User: What is the starting design, and how does it sit on its target?

Expert: It is a 77-residue minibinder against pyridoxamine 5'-phosphate oxidase.

Target: MSDSPAPERPLEQTVFDEWPDAVRALFDGSSLTSKAGFTASLLSVDTNGHIRTSLLGVGELYAPDSRTLCIALWPLARATRAITQSGRAALSFVCDEAFYQVQLRVKPLASVAGDDSGLVYLIGSIDTAEAQSVRYARLTSGITFELAEEREAVLDRWERQIEHLKQAAAGASRLDV

Starting design: GPHPITEEEMIDLLEKLKAAGASEDALMAFNRLYALHKKSSDGAERKRYLLQAAEILKKNGLSEADIQLMRNAADAQ

Here is the predicted structure of the unmutated complex.
Amino acid sequence: MSDSPAPERPLEQTVFDEWPDAVRALFDGSSLTSKAGFTASLLSVDTNGHIRTSLLGVGELYAPDSRTLCIALWPLARATRAITQSGRAALSFVCDEAFYQVQLRVKPLASVAGDDSGLVYLIGSIDTAEAQSVRYARLTSGITFELAEEREAVLDRWERQIEHLKQAAAGASRLDV
Amino acid sequence: GPHPITEEEMIDLLEKLKAAGASEDALMAFNRLYALHKKSSDGAERKRYLLQAAEILKKNGLSEADIQLMRNAADAQ
Repeated sequence: MSDSPAPERPLEQTVFDEWPDAVRALFDGSSLTSKAGFTASLLSVDTNGHIRTSLLGVGELYAPDSRTLCIALWPLARATRAITQSGRAALSFVCDEAFYQVQLRVKPLASVAGDDSGLVYLIGSIDTAEAQSVRYARLTSGITFELAEEREAVLDRWERQIEHLKQAAAGASRLDV
Repeated sequence: GPHPITEEEMIDLLEKLKAAGASEDALMAFNRLYALHKKSSDGAERKRYLLQAAEILKKNGLSEADIQLMRNAADAQ
């Protein structure tokens, strides 16, 4: 067997501030059934400086354009308070065999009339982001989960959440100058 | 001014509901009642939402002290 050559540059990294097409398609609010096992880690820093991690699914994330991410969170989550107070969050996930880290500037996003879910909506703009991979290995997945026998109920709720996020995002876009 | 119940206290109660095995529907309802209470400018409405939240605590077997914390908060609206 031949000896392995000296390592090549093992890390490939791309820095960006607009969603790559594959990521935009992941967060486009469609095909939730086929995406149901996906998770992203939402990172926040609380007032004590502690880093908190929350797992989000595709029913809680929506990218209305190439620089924006809308997020739906429960009001009684510590991440919600932390992000609302700091105006900052990060998102990490795996997509297309690369590890993504996205730094977001975040502000409240007003819900639309008729949305009685009680969710807190946030709208984030990409401050900076990076995708990383290595040539000698394939990053096949991040954290994943399977929806169990409550699958239809979760997907139905996610469809409603995404519809409300789309409406809220559209309303916010009309108010921007 | 004094606050009848803090967000931290509400989060702690939600965690106790989870630990007590409350259904996902109950957890979602508790979150929704807090959101409605926070948005409301009408004291009677705010009281009603917190009393409904207290009933969720009671139905899920939380301590009398926890239930009374919520009822006291409702009376302070």

All structures and outcomes here are computed, not measured. The binder's first helix sets Glu7, Glu8, Asp12 and Glu15 against the target's helical Arg78 and Arg81. Met10, Ile11, Phe30, Asn31 and Tyr34, from the first and second helices, gather around Leu76 in a target loop. The second helix also reaches the target's Trp74, Pro75, Arg157 and the loop from Asp116 to Gly118. Every replacement is in the binder, and each mutant is built on the running best and compared with it.

User: What happens with asparagine in place of Leu14, in the first helix?

Expert: The modelled interface improves. Leucine only grazes the target's Leu76, whereas asparagine rests against it. The binder's Ile11 also gains contact with Arg81, and its Leu27 with Trp74, so the helices may settle more closely. This mutant becomes the running best.

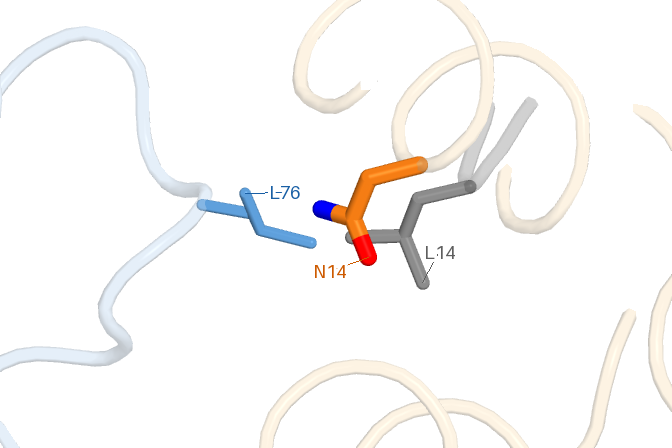
Asparagine in place of Leu14 beside Leu76, with the old side chain gray, the new one orange and the target blue. The close-ups each come from a single predicted structure, whose polar contacts are dashed; the description keeps to bonds found in a majority of the models.

User: And valine in place of Leu27, in the second helix?

Expert: The predicted effect is strongly negative. Leucine lies against the target's Trp74, but valine makes no lasting contact, probably because it is too short. The binder's Arg32 also loses touch with Ser117.

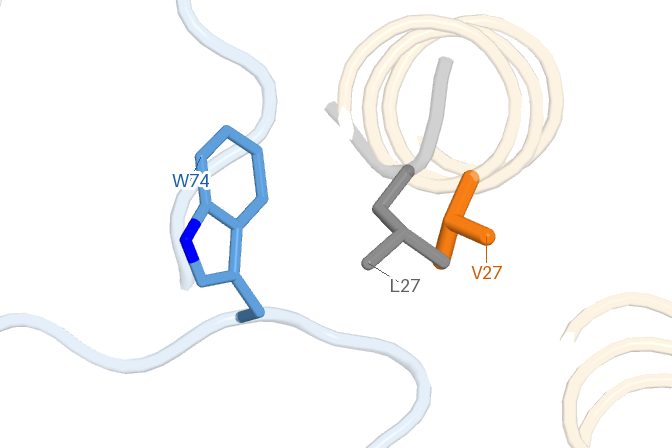
Valine in place of Leu27, with the target's Trp74.

User: How does tyrosine in place of Ile11 fare?

Expert: It scores far below the running best. Isoleucine nestles among the target's Leu76, Arg78 and Arg81, while the mutant has no dependable placement. The aromatic ring may be too large for that space.

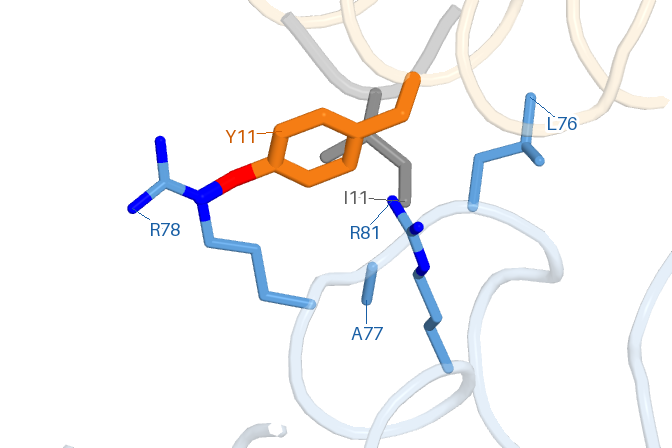
Tyrosine in place of Ile11, with the target's Leu76, Ala77, Arg78 and Arg81.

User: What about serine in place of Asn31, in the second helix?

Expert: It is predicted to impair binding severely. Asparagine touches the target's Trp74, Pro75 and Leu76 and hydrogen-bonds to the Leu76 backbone. Serine keeps Trp74 and Pro75 but loses Leu76 altogether, suggesting that its hydroxyl cannot reach. The binder's Leu27 also leaves Trp74.

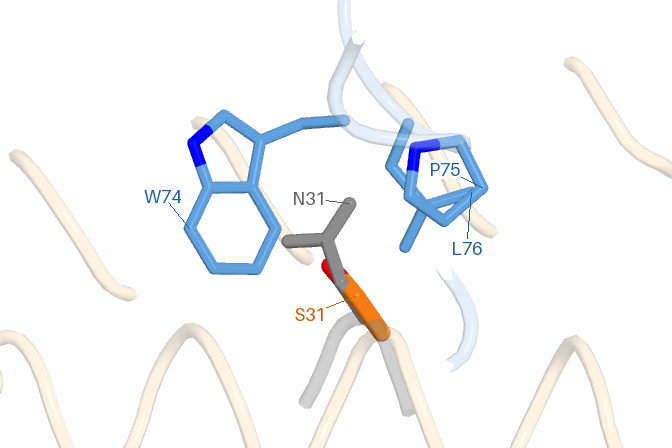
Serine in place of Asn31, with the target's Trp74, Pro75 and Leu76.

User: Suppose glutamine goes in place of Glu8, and serine in place of Glu24?

Expert: The modelled interface deteriorates sharply. In the running best, Glu8 forms salt bridges with the target's Arg78 and Arg81, while Glu24, in the second helix, touches Trp74 and pairs with Arg157. Both charges disappear and the mutant's position becomes uncertain, but neither replacement can be blamed separately.

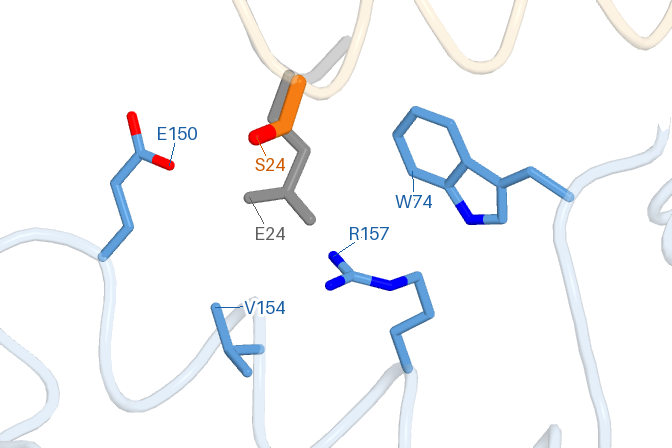
Serine in place of Glu24, laid onto the earlier design's pose, with the target's Trp74, Glu150, Val154 and Arg157.

User: What does phenylalanine in place of Glu8 do alone?

Expert: It comes out far behind in the prediction, and no convincing complex emerges. A neutral ring cannot form glutamate's salt bridges with the target's Arg78 and Arg81, which is the likely reason.

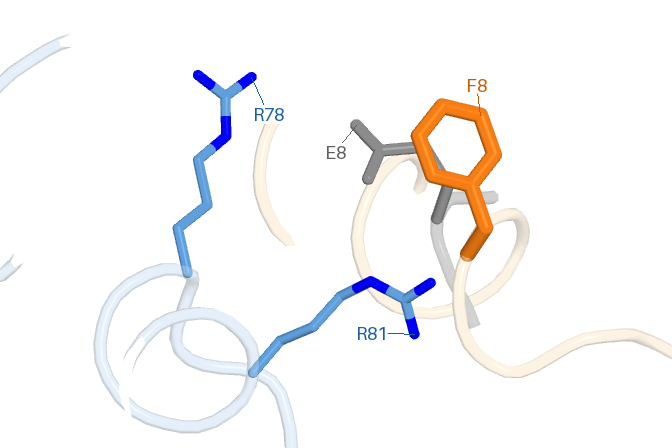
Phenylalanine in place of Glu8, with the target's Arg78 and Arg81.

User: And aspartate in place of Glu8, with valine in place of Ala35?

Expert: The predicted effect is negative. The shorter acid keeps the salt bridge to the target's Arg81 but loses Arg78. Valine, in the second helix, adds Pro75 to alanine's contact with Gly118. Elsewhere, the binder's Glu15 gains contact with Arg78, while Leu27 loses Trp74 and Arg32 loses Ser117. Aspartate's shorter reach may matter, though valine could contribute too.

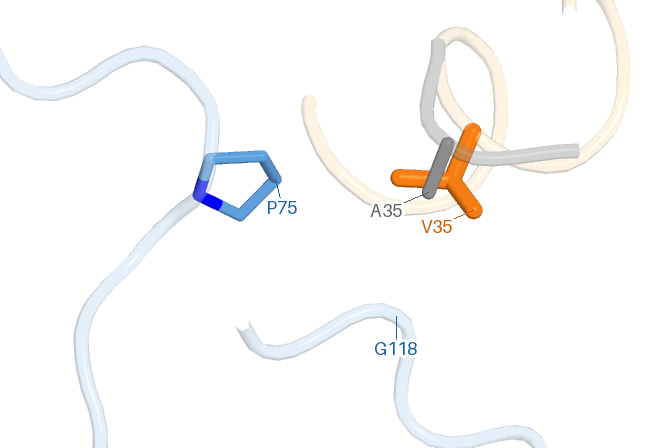
Valine in place of Ala35, with the target's Pro75 and Gly118.

User: What comes of proline in place of Glu24?

Expert: Predicted binding is greatly impaired. Glutamate's contacts with the target's Trp74 and Arg157 give way to an unreliable pose. Proline's ring constrains the backbone, which could matter, but the cause is unresolved.

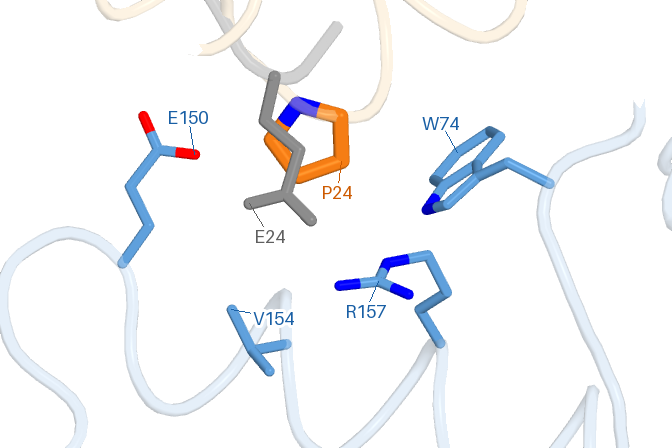
Proline in place of Glu24, with the target's Trp74, Glu150, Val154 and Arg157.

User: How about tryptophan in place of Asn14?

Expert: This mutant scores below the running best. Tryptophan keeps asparagine's contact with the target's Leu76 and adds Trp74, so the contacts do not explain the decline. Touching more of the target need not mean fitting it better.

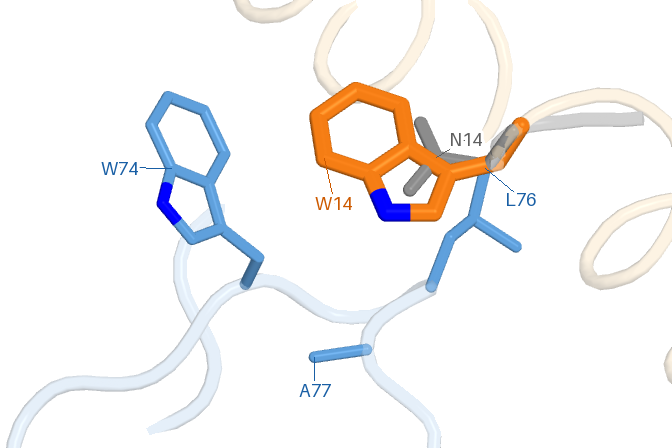
Tryptophan in place of Asn14, with the target's Trp74, Leu76 and Ala77.

User: What if isoleucine goes in place of Asn31?

Expert: The predicted effect is large and negative. Isoleucine still touches the target's Trp74, Pro75 and Leu76, but its side chain cannot hydrogen-bond to the Leu76 backbone. The binder's Ile11 also loses Arg81, and Arg32 loses Ser117. Nonpolar contact seems a poor substitute for that bond.

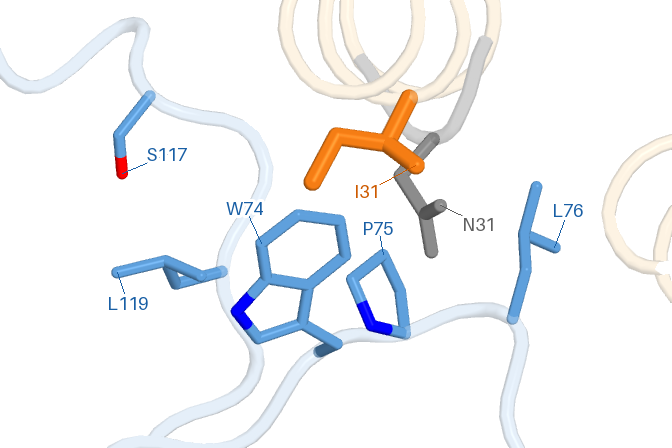
Isoleucine in place of Asn31, with the target's Trp74, Pro75, Leu76, Ser117 and Leu119.

User: And tyrosine in place of Asn31?

Expert: The modelled interface deteriorates greatly. Tyrosine retains the target's Pro75 and Leu76 but gives up Trp74 and the hydrogen bond. The binder's Asn14 now bonds to the Leu76 backbone, and Met28 trades Arg157 for Gly118, while Arg32 loses Ser117 and Tyr34 loses Leu76. The ring appears to force a rearrangement.

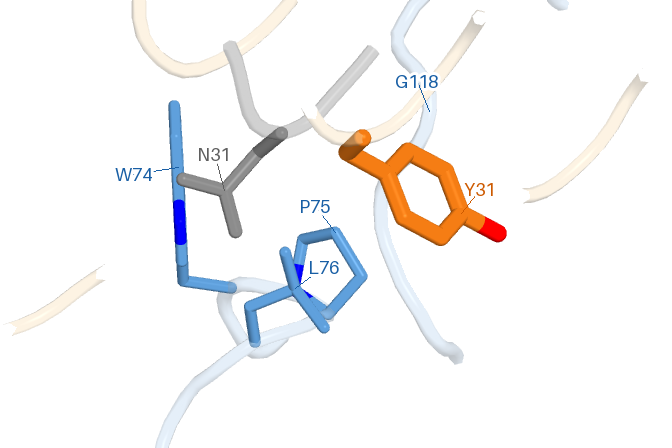
Tyrosine in place of Asn31, with the target's Trp74, Pro75, Leu76 and Gly118.

User: What is the effect of arginine in place of Glu8?

Expert: It scores far below the running best and finds no trustworthy pose. A positive charge where glutamate paired with the target's Arg78 and Arg81 presumably turns attraction into repulsion.

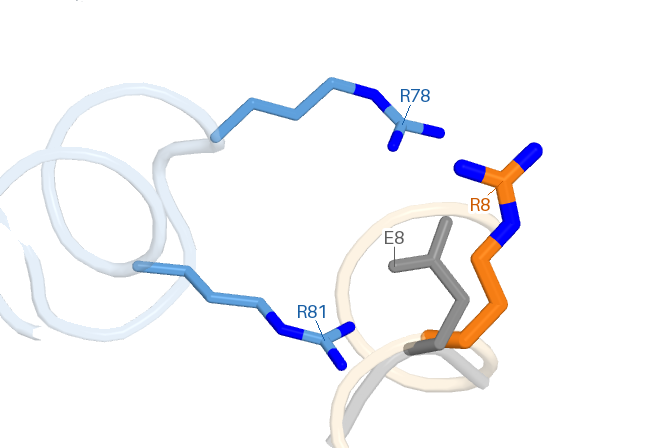
Arginine in place of Glu8, laid onto the earlier design's pose, with the target's Arg78 and Arg81.

User: And tryptophan in place of Glu8?

Expert: It too falls far behind in the prediction. The ring lies against the target's Arg81, but the salt bridges to Arg78 and Arg81 are gone. Surface contact apparently cannot make up for the negative charge.

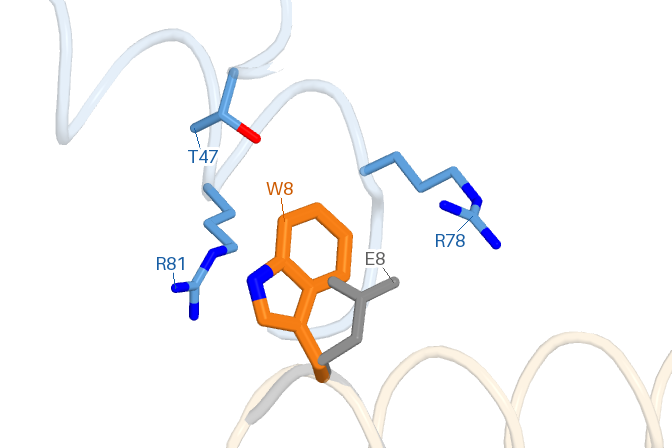
Tryptophan in place of Glu8, with the target's Thr47, Arg78 and Arg81.

User: How does tryptophan in place of Asn31 do?

Expert: It is predicted to impair binding heavily. Where asparagine fits against the target's Trp74, Pro75 and Leu76, tryptophan yields no credible arrangement. Smaller, nonpolar and aromatic substitutes all fare badly, pointing to asparagine's combination of size and hydrogen bonding.

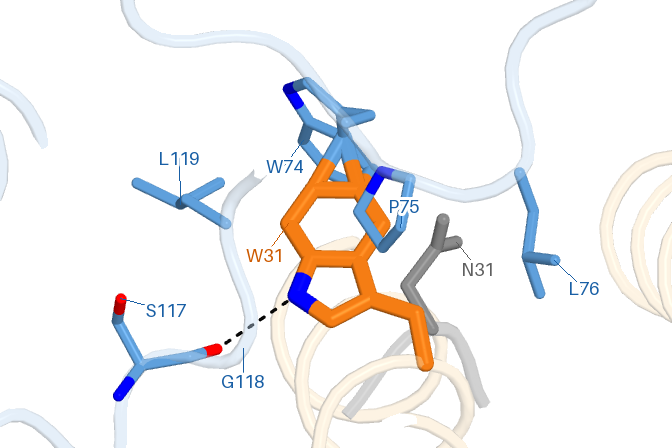
Tryptophan in place of Asn31, with the target's Trp74, Pro75, Leu76, Ser117, Gly118 and Leu119.

User: What about aspartate in place of Glu8, with serine in place of Arg32?

Expert: The modelled interface deteriorates drastically, leaving the binder's placement uncertain. Besides shortening the acid facing the target's Arg78 and Arg81, this removes an arginine in the second helix that touches Ser117 and holds Asp116 by a salt bridge and a backbone hydrogen bond. The earlier aspartate mutant suffers less, hinting that Arg32 matters, but neither replacement is isolated.

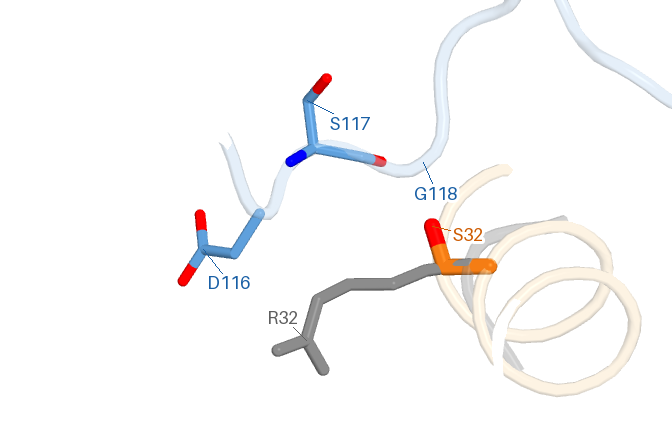
Serine in place of Arg32, laid onto the earlier design's pose, with the target's Asp116, Ser117 and Gly118.

User: What happens with alanine in place of Lys18, in the first helix?

Expert: The predicted effect is positive. Neither side chain makes a stable target contact, but the binder's Glu15 now lies against the target's Arg78 and forms a salt bridge with it. Removing the nearby lysine may free Glu15 from a competing partner. This mutant is the new running best.

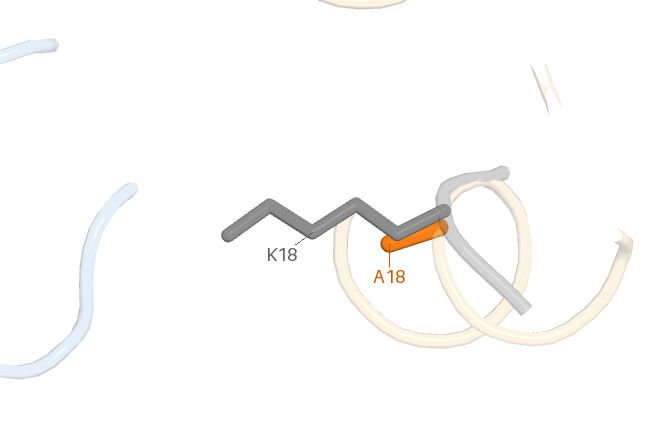
Alanine in place of Lys18, with no target residue close enough to be drawn.

User: And leucine in place of Glu7, with lysine in place of Glu24?

Expert: The pair comes out ahead in the prediction and is carried forward. In the design with Ala18, Glu7 only skims the target's Arg81, and Glu24 has no persistent contact. Leucine rests against Arg81, plausibly along its hydrocarbon stem. Lysine sits near the like-charged Arg157, which does not explain a gain. Neither replacement can take the credit alone.

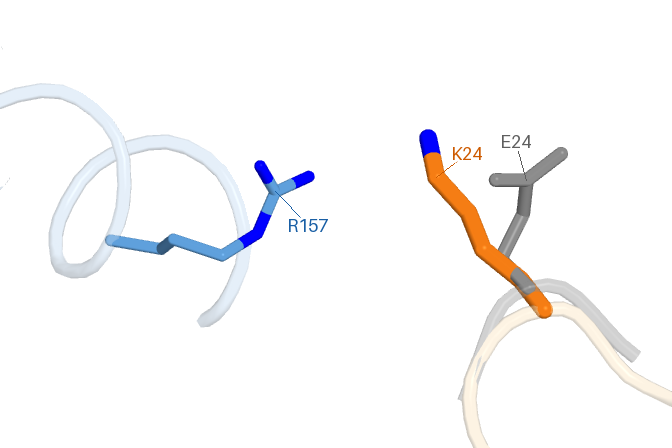
Lysine in place of Glu24, with the target's Arg157.

User: What about phenylalanine in place of Leu7, with tryptophan in place of Glu8?

Expert: This mutant scores far below the running best. Leucine's contact with the target's Arg81 and glutamate's salt bridges to Arg78 and Arg81 give way to an ill-defined complex. Tryptophan at position 8 is already damaging alone, so phenylalanine's share is unknown.

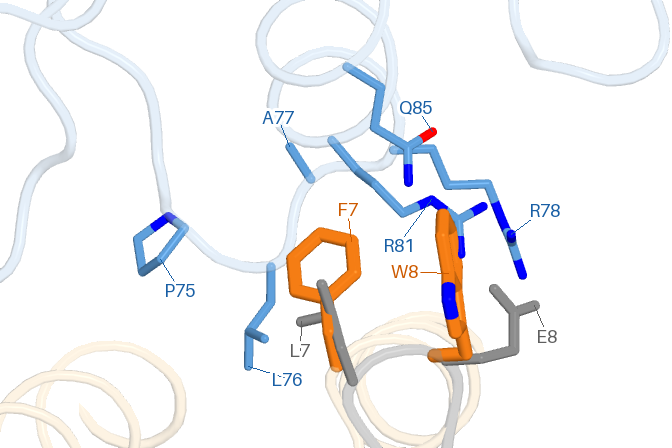
Phenylalanine in place of Leu7 and tryptophan in place of Glu8, laid onto the earlier design's pose, with the target's Pro75, Leu76, Ala77, Arg78, Arg81 and Gln85.

User: Which design is best overall?

Expert: The one carrying Leu7, Asn14, Ala18 and Lys24. It scores far above the starting design, and its interface is predicted with confidence.

Final design: GPHPITLEEMIDLNEKLAAAGASKDALMAFNRLYALHKKSSDGAERKRYLLQAAEILKKNGLSEADIQLMRNAADAQ

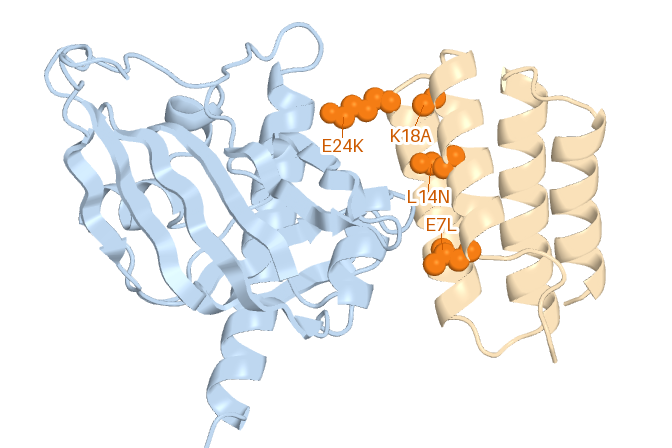
The final complex, with the target pale blue, the binder pale orange and the side chains that differ from the start as orange spheres.

User: What does this target want from a binder?

Expert: The predictions favor acids facing the target's Arg78 and Arg81, especially glutamate at binder position 8, supported by Asp12 and Glu15. Around the target's Leu76, they favor Ile11 and Asn14 within a rim of Met10, Phe30 and Tyr34, with asparagine at 31 bonding to the loop's backbone. The best design also keeps Met28 against Trp74 and Arg157, and Arg32 at the Asp116 loop. Alanine is preferred to lysine at 18, while Leu7 and Lys24 are supported only as a pair.

The predictions argue against removing or reversing the charge at 8, large rings at 8, 11, 14 or 31, shortening Leu27 to valine, proline at 24, and giving up the hydrogen bond from Asn31.